The nanobody covered a mostly helical surface on an Ltp family lipoprotein from Streptococcus. A tyrosine, a threonine and neighbouring leucines formed a largely nonpolar patch there, bordered by acidic and basic side chains, with methionines off to one side.

Target sequence: MSKLGIYDQLTSDVEKYAAEDAQYAVDHLKANYKKAALKRAKSYYKIMHMSKQDIYDQLSNENGDKFTAEQAQYAIDHAKLDYKKSALEKAKSYKKTLDLSSDEIYEQLTSEHRAKFTTEEAQYTIDHLND

Starting nanobody: EVQLVESGGGLVQPGGSLRLSCTASGMISDLNKMGWYRQAPGNQRELAATITRSGRTNYADSVKGRFTISRDKNTVYLQMNSLKPEDTAVYYCHLADFNRFGIENHYWGQGTQVTVSS

A model of the two together, with the target as the first chain:
Amino acid sequence: MSKLGIYDQLTSDVEKYAAEDAQYAVDHLKANYKKAALKRAKSYYKIMHMSKQDIYDQLSNENGDKFTAEQAQYAIDHAKLDYKKSALEKAKSYKKTLDLSSDEIYEQLTSEHRAKFTTEEAQYTIDHLND
Amino acid sequence: EVQLVESGGGLVQPGGSLRLSCTASGMISDLNKMGWYRQAPGNQRELAATITRSGRTNYADSVKGRFTISRDKNTVYLQMNSLKPEDTAVYYCHLADFNRFGIENHYWGQGTQVTVSS
Repeated sequence: MSKLGIYDQLTSDVEKYAAEDAQYAVDHLKANYKKAALKRAKSYYKIMHMSKQDIYDQLSNENGDKFTAEQAQYAIDHAKLDYKKSALEKAKSYKKTLDLSSDEIYEQLTSEHRAKFTTEEAQYTIDHLND
Repeated sequence: EVQLVESGGGLVQPGGSLRLSCTASGMISDLNKMGWYRQAPGNQRELAATITRSGRTNYADSVKGRFTISRDKNTVYLQMNSLKPEDTAVYYCHLADFNRFGIENHYWGQGTQVTVSS
């Protein structure tokens, strides 16, 4: 969990700590937030087959994981993930469950509002979907 | 929560027609597939027809040529012609979609009874 994520949990309607007390707690908490972001990135990849850009956006989103841009960038730089493989897995799900055509799959994989894969990653998927 | 509401079932004589409709409400991804499944007493639920968001259709062999599926946004229709007693079943509306994280969801209506008898 990110530093700001911990703060927001402490000040939430569930925990209800005062802002001053929550700030003191997170300032004195010994945690490696870069390592936490890296672990989170690998989980998104393995479980949800997310693209590089989508993982970065989720890690750094103020309504998501709330890591800093530096921490999110560290995570995607060090995760060493194969995004052609995750694109292919997501494409297989689209075809099996929704019966999407190859053109529809390509559109969803590359959409900035959906999966956010690169055109190279999406093209790899189309070329290998029937393998 | 996504809800599916079916209508249009009833009692009809062999050779007759019925039109089922189903409206999906709630937070539905525009990336979805809708369809109709049916379950006769003592049998497993089986596919009757599906339609993708782009309008591509798929039919079970047992209904091909007699049933026509269509859709208007989040409402799906099943026109059932030349009905036979073996079409007697509870017909369920189905919607499959994916959330933004790629997790698939399946939603089912409560079902509408179709009875074909003399």

Residues are numbered sequentially along each chain, not by an antibody scheme. Every structure and effect described here came from a computer prediction of the interface, not from measurement.

At the start, binder L31 in CDR1 and F98 in CDR3 lay against the patch around target Y94 and L98, while binder F101 reached target M48 and M50. Around them, binder D30 formed a salt bridge with target R114, binder R56 with target D99 and E104, and binder R100 with target D54. This design served as the first reference, the best design so far, from which each mutant was made and against which it was judged.

## Mutant 1: F98H

The CDR3 swap F98H left computed binding about the same. Histidine rested against target S93, Y94, T97 and L98, as phenylalanine had, and added a hydrogen bond to S93. A polar group must shed water to make such a bond, which may explain the lack of a net gain. The reference kept F98.

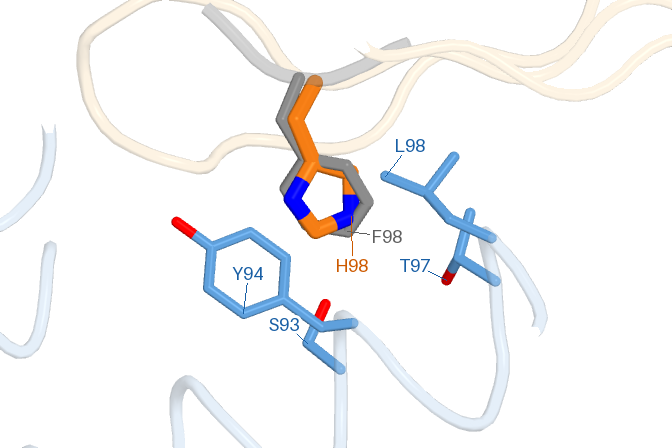
Binder swap F98H beside target S93, Y94, T97 and L98, with the old side chain gray, the new one orange and target residues blue. The close-ups each come from a single predicted structure, whose polar contacts are dashed; only those that persist from model to model count as bonds in the text.

## Mutant 2: G102D

With G102D in CDR3, computed binding went up. Glycine had only grazed target K90. Aspartate lay against target K90 and Y94, formed salt bridges with K90 and R114, and hydrogen-bonded to Y94. The backbone of binder F98 also gained a hydrogen bond to target R114. A carboxylate apparently suited this basic corner, where glycine had no side chain to offer. The mutant became the reference.

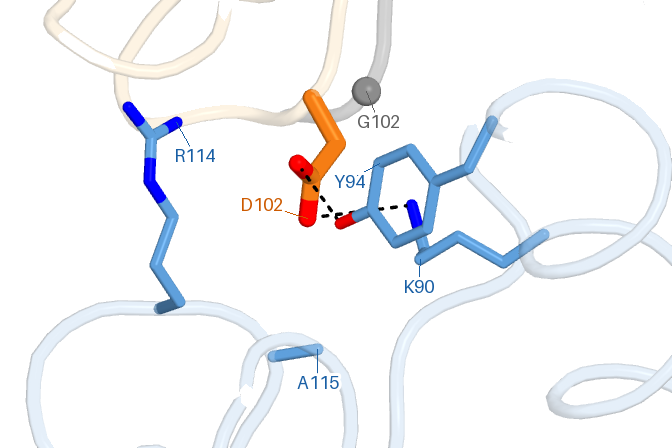
Binder swap G102D with target K90, Y94, R114 and A115.

## Mutant 3: F98L

Computed binding held roughly steady after F98L. Leucine retained the contacts with target Y94, T97 and L98 and the backbone bond to R114. It no longer reached target S93, and binder L31 lost touch with target L100. An aromatic ring therefore seemed unnecessary for covering this patch. The swap was not kept.

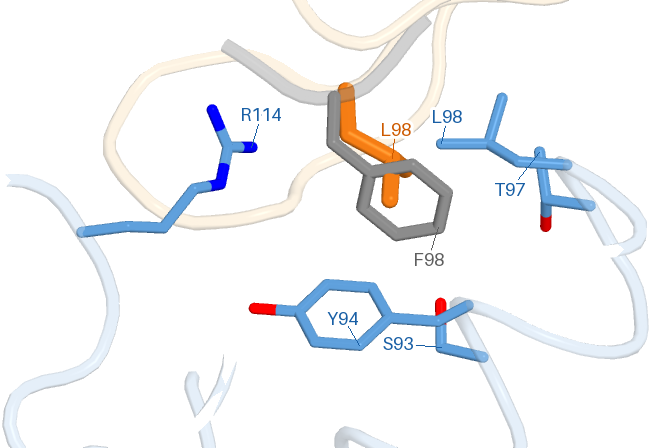
Binder swap F98L with target S93, Y94, T97, L98 and R114.

## Mutant 4: F101N and E104I

The CDR3 swaps F101N and E104I together sent computed binding sharply down. In the reference, binder F101 only brushed target Q58 and K90, while binder E104 leaned on target T97 and hydrogen-bonded to it. Isoleucine cannot make that side-chain bond, and asparagine lacks phenylalanine's broad nonpolar face. The mutant could not be placed reliably on the target, however, and neither swap could be singled out. The reference stood.

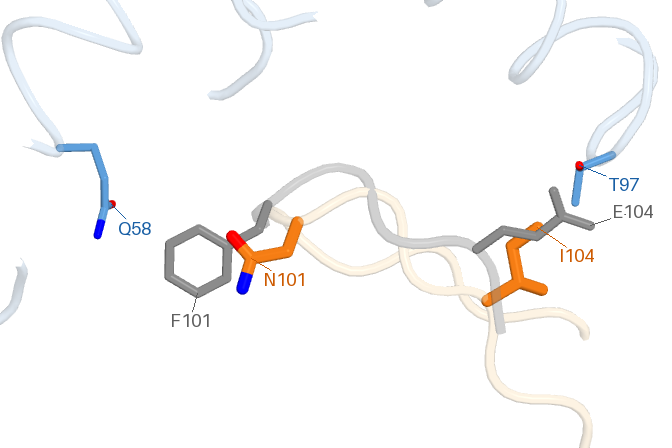
Binder swaps F101N and E104I with target Q58 and T97.

## Mutant 5: L31Y and N99V

When L31Y in CDR1 was combined with N99V in CDR3, computed binding went far down. Binder L31 had nestled among target Y94, L98, L100, Q108 and R114, and binder N99 had made a backbone hydrogen bond to target R114. Tyrosine may have been too bulky for leucine's enclosed site, but with paired swaps and no dependable model of the complex, this remained a guess. Both were discarded.

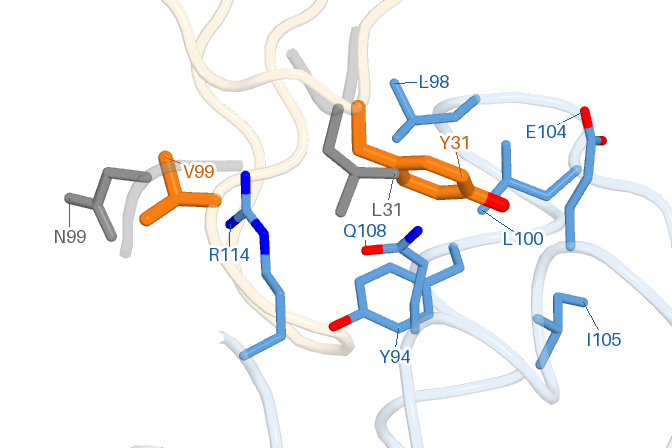
Binder swaps L31Y and N99V, laid onto the earlier design's pose, with target Y94, L98, L100, Q108 and R114.

## Mutant 6: S54Y

Computed binding went up with S54Y in CDR2. Serine had offered a hydrogen bond to target E104. Tyrosine instead stretched across target L100, E104 and E107 and hydrogen-bonded to E107 and Q108. Its ring and hydroxyl probably suited a surface that mixes hydrocarbon with polar tips. The gain came even though binder L31 lost its packing against target L100, and binder D102 its packing against target K90. Y54 was carried forward.

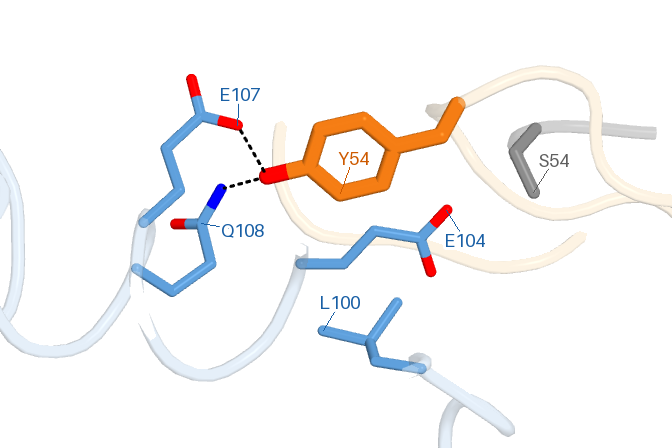
Binder swap S54Y with target L100, E104, E107 and Q108.

## Mutant 7: A96L and N99D

The CDR3 pair A96L and N99D raised computed binding. Leucine settled against target T97 and L98, which alanine had scarcely reached, and the new aspartate preserved the backbone bond to target R114. Elsewhere, binder K33 gained a salt bridge with the target's own D99, binder F101 met target M50, and binder F98 drew away from target S93. Fuller coverage of the nonpolar patch was a plausible cause, although the credit could not be divided. Both swaps entered the reference.

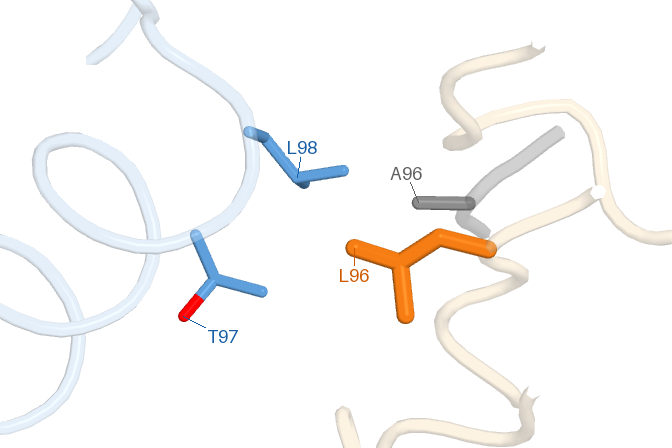
Binder swap A96L with target T97 and L98.

## Mutant 8: L96H

After L96H, computed binding went down steeply. Histidine made only glancing contact with target T97 and L98, where leucine had fitted closely, and the salt bridge from binder K33 to target D99 disappeared. A flat, polar ring seemed a poor substitute for an aliphatic side chain here, although histidine had been tolerated at binder position 98. L96 stayed.

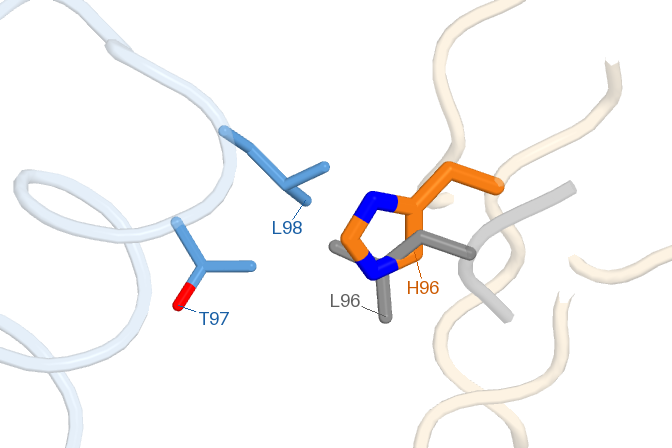
Binder swap L96H with target T97 and L98.

## Mutant 9: I28V and R53I

With I28V in CDR1 and R53I in CDR2, computed binding went up. The contacts did not explain why. Binder position 28 had no lasting contact with the target before or after, and I53 gave up even the faint contact that R53 had with target Q108. Removing a positive charge that had been near target R114 in the starting design might have helped, but neither swap was tested alone. This mutant became the reference.

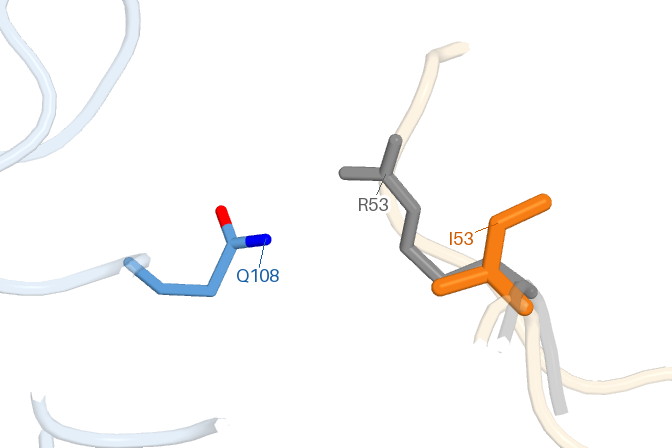
Binder swap R53I with target Q108.

## Mutant 10: E104L

The swap E104L in the binder's CDR3 drove computed binding far down. Glutamate had hardly touched target T97 in the reference, whereas leucine packed against it, so the contacts did not account for the loss. The glutamate may have mattered through its charge or its effect on loop shape, a reading also consistent with the earlier mutant containing E104I. The reference was unchanged.

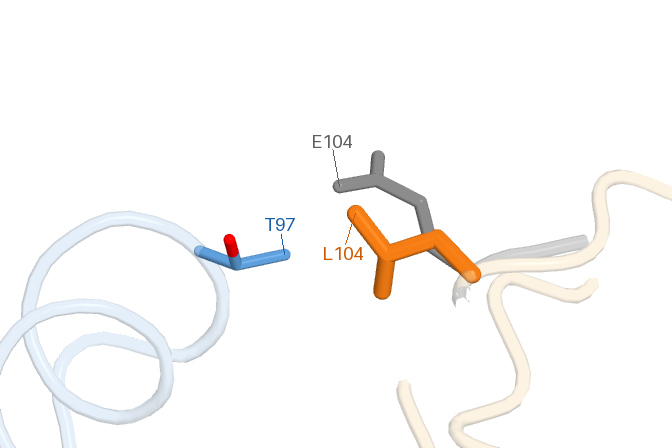
Binder swap E104L with target T97.

## Mutant 11: R56K

Computed binding went down with R56K in CDR2. Arginine had made a hydrogen bond to target S101 and a salt bridge with target E104. Lysine exchanged these for a hydrogen bond to the backbone of target D99. Since the charge was the same, the reach and broad hydrogen-bonding edge of arginine's guanidinium group probably made the difference. R56 was retained.

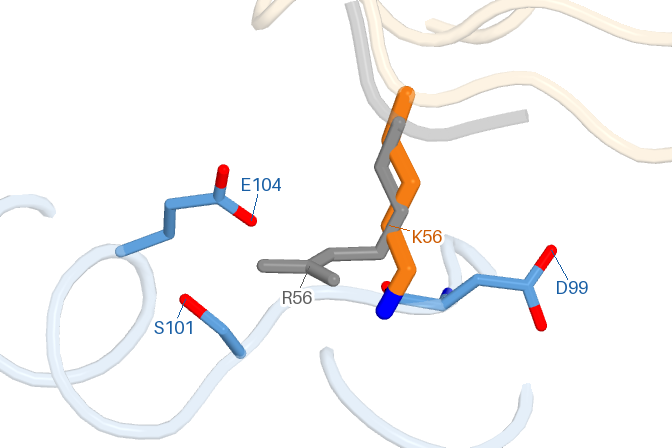
Binder swap R56K with target D99, S101 and E104.

## Mutant 12: L31V and R56G

Combining L31V with R56G brought computed binding down heavily. Binder L31 had contacted target Y94, L98, Q108 and R114, and binder R56 had held target S101 and E104. Shortening one side chain and deleting the other probably weakened both sites, but the prediction gave no trustworthy arrangement in which to check. Neither swap was kept.

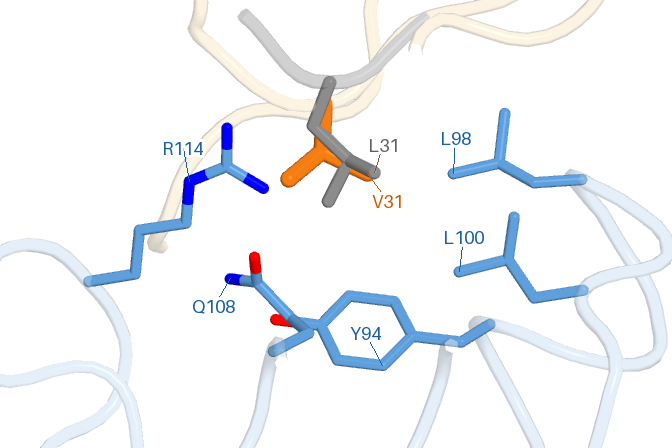
Binder swap L31V with target Y94, L98, L100, Q108 and R114.

## Mutant 13: F98W

With F98W, computed binding went down by a wide margin. Tryptophan kept phenylalanine's contacts with target Y94, T97, L98 and R114 and added S93. Binder E104 gained packing against target T97, while binder K33 lost its packing against target L98. These changes did not readily explain so large a fall. Because the smaller histidine and leucine had been tolerated, the bulky indole may have disturbed the fit of its neighbours. F98 remained.

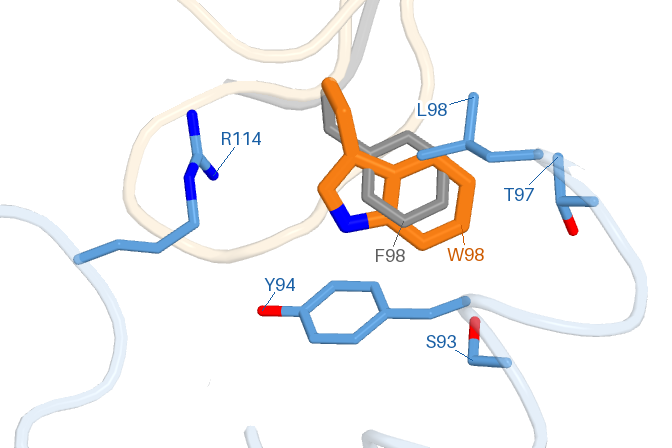
Binder swap F98W with target S93, Y94, T97, L98 and R114.

## Mutant 14: R100P

The CDR3 swap R100P took computed binding sharply down. Arginine had formed a salt bridge with target D54 and a hydrogen bond to target Q58. Proline made neither and merely skimmed target R114. Loss of these polar links was a likely cause, and proline's constrained backbone may also have reshaped the loop. The reference kept R100.

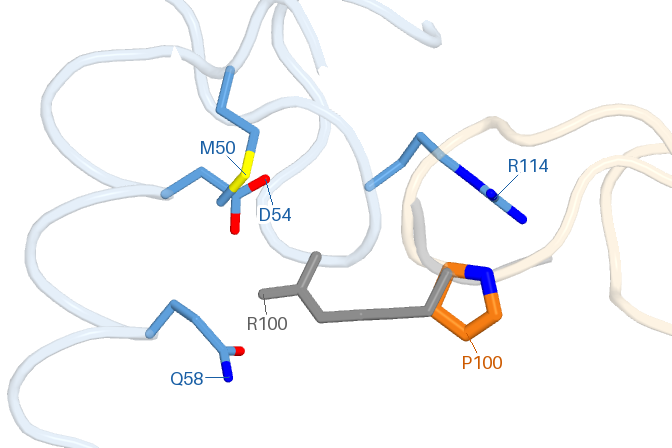
Binder swap R100P with target M50, D54, Q58 and R114.

## Mutant 15: T52R and F98R

When T52R in CDR2 accompanied F98R, computed binding went far down. Binder T52 had lightly touched target L98, D99 and L100, and binder F98 had covered target Y94, T97 and L98. The mutant's position on the target was too uncertain to assign contacts. Burying a charge on the nonpolar patch would probably be costly, though a long arginine at position 52 could also have interfered. Both swaps were dropped.

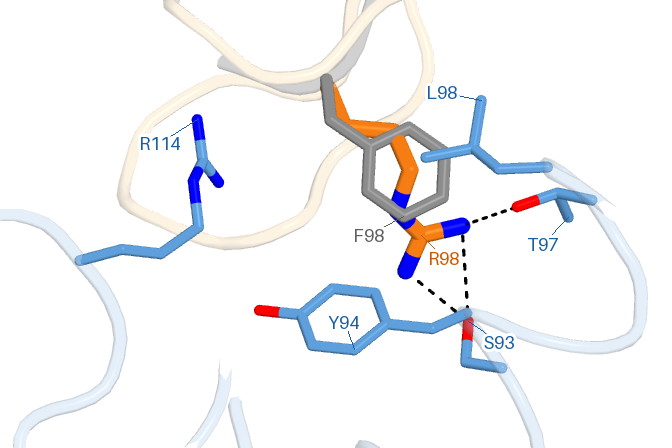
Binder swap F98R with target S93, Y94, T97, L98 and R114.

## Mutant 16: Y54S

Computed binding went down when Y54S restored the starting residue. Serine recovered its hydrogen bond to target E104, and binder L31 again met target L100. These apparently did not replace tyrosine's packing across target L100, E104 and E107 or its hydrogen bonds to E107 and Q108. The reversal supported the value of Y54 in a second background, and it stayed in the reference.

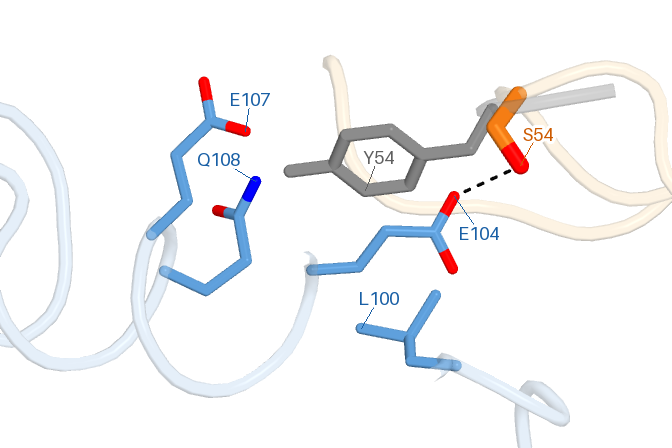
Binder swap Y54S with target L100, E104, E107 and Q108.

## Mutant 17: K33I and L96V

The swaps K33I in CDR1 and L96V in CDR3 left computed binding essentially unchanged. Isoleucine still touched target L98 but lacked lysine's salt bridge with target D99 and hydrogen bond to the T97 backbone. Valine reached target T97 but no longer L98. New contacts may have compensated: binder S29 hydrogen-bonded to target R114, binder E104 did so to target T97, and binder F98 met target S93. The reference was not replaced.

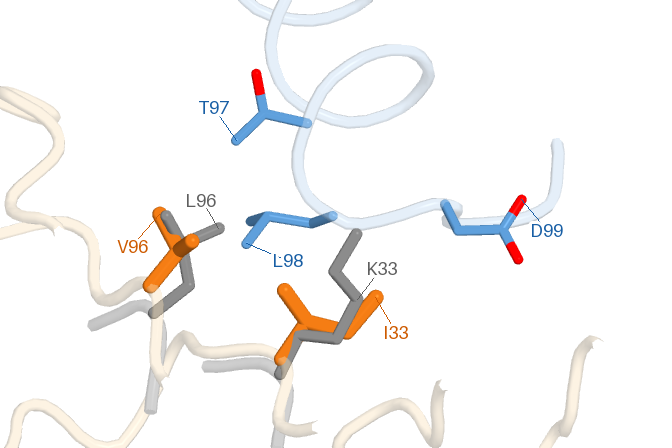
Binder swaps K33I and L96V with target T97, L98 and D99.

## What the predictions favored

The best design was mutant 9, which carried I28V, R53I, S54Y, A96L, N99D and G102D. Its computed binding was far above that of the starting nanobody, and its interface was predicted with confidence.

Final nanobody: EVQLVESGGGLVQPGGSLRLSCTASGMVSDLNKMGWYRQAPGNQRELAATITIYGRTNYADSVKGRFTISRDKNTVYLQMNSLKPEDTAVYYCHLLDFDRFDIENHYWGQGTQVTVSS

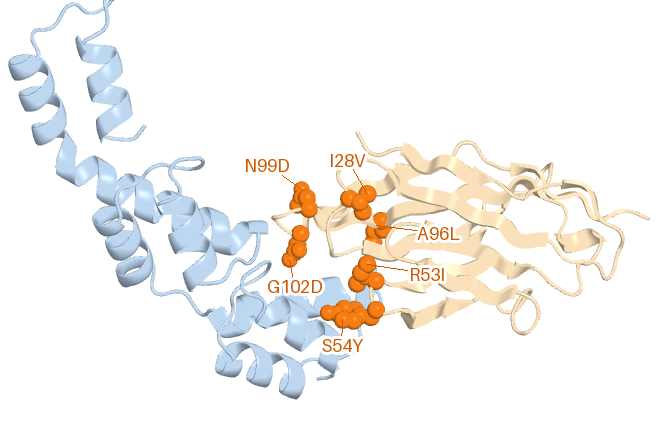
The whole final complex, with the target pale blue, the binder pale orange and side chains that differ from the start as orange spheres.

The predictions favored moderately sized, mostly nonpolar side chains over target Y94, T97 and L98, supplied by binder L31, L96 and F98, with binder F101 covering the target's methionines. Binder position 98 also accepted leucine or histidine. Both mutants that altered L31 fared badly, although each carried another swap.

Around this core, they favored polar groups matched to the target in charge and reach. The clearest gains were aspartate at binder position 102, facing target K90 and R114, and tyrosine at binder position 54, spanning target L100, E104, E107 and Q108. Arginine was preferred at binder positions 56 and 100, opposite target E104 and D54 respectively. The salt bridge from binder K33 appeared dispensable, at least alongside L96V.

The predictions argued against histidine at binder position 96, tryptophan at 98, proline at 100, lysine at 56 and leucine at 104, and less certainly against arginine at 98. Added contact alone was a poor guide, since F98W and E104L each touched more of the target while computed binding went far down.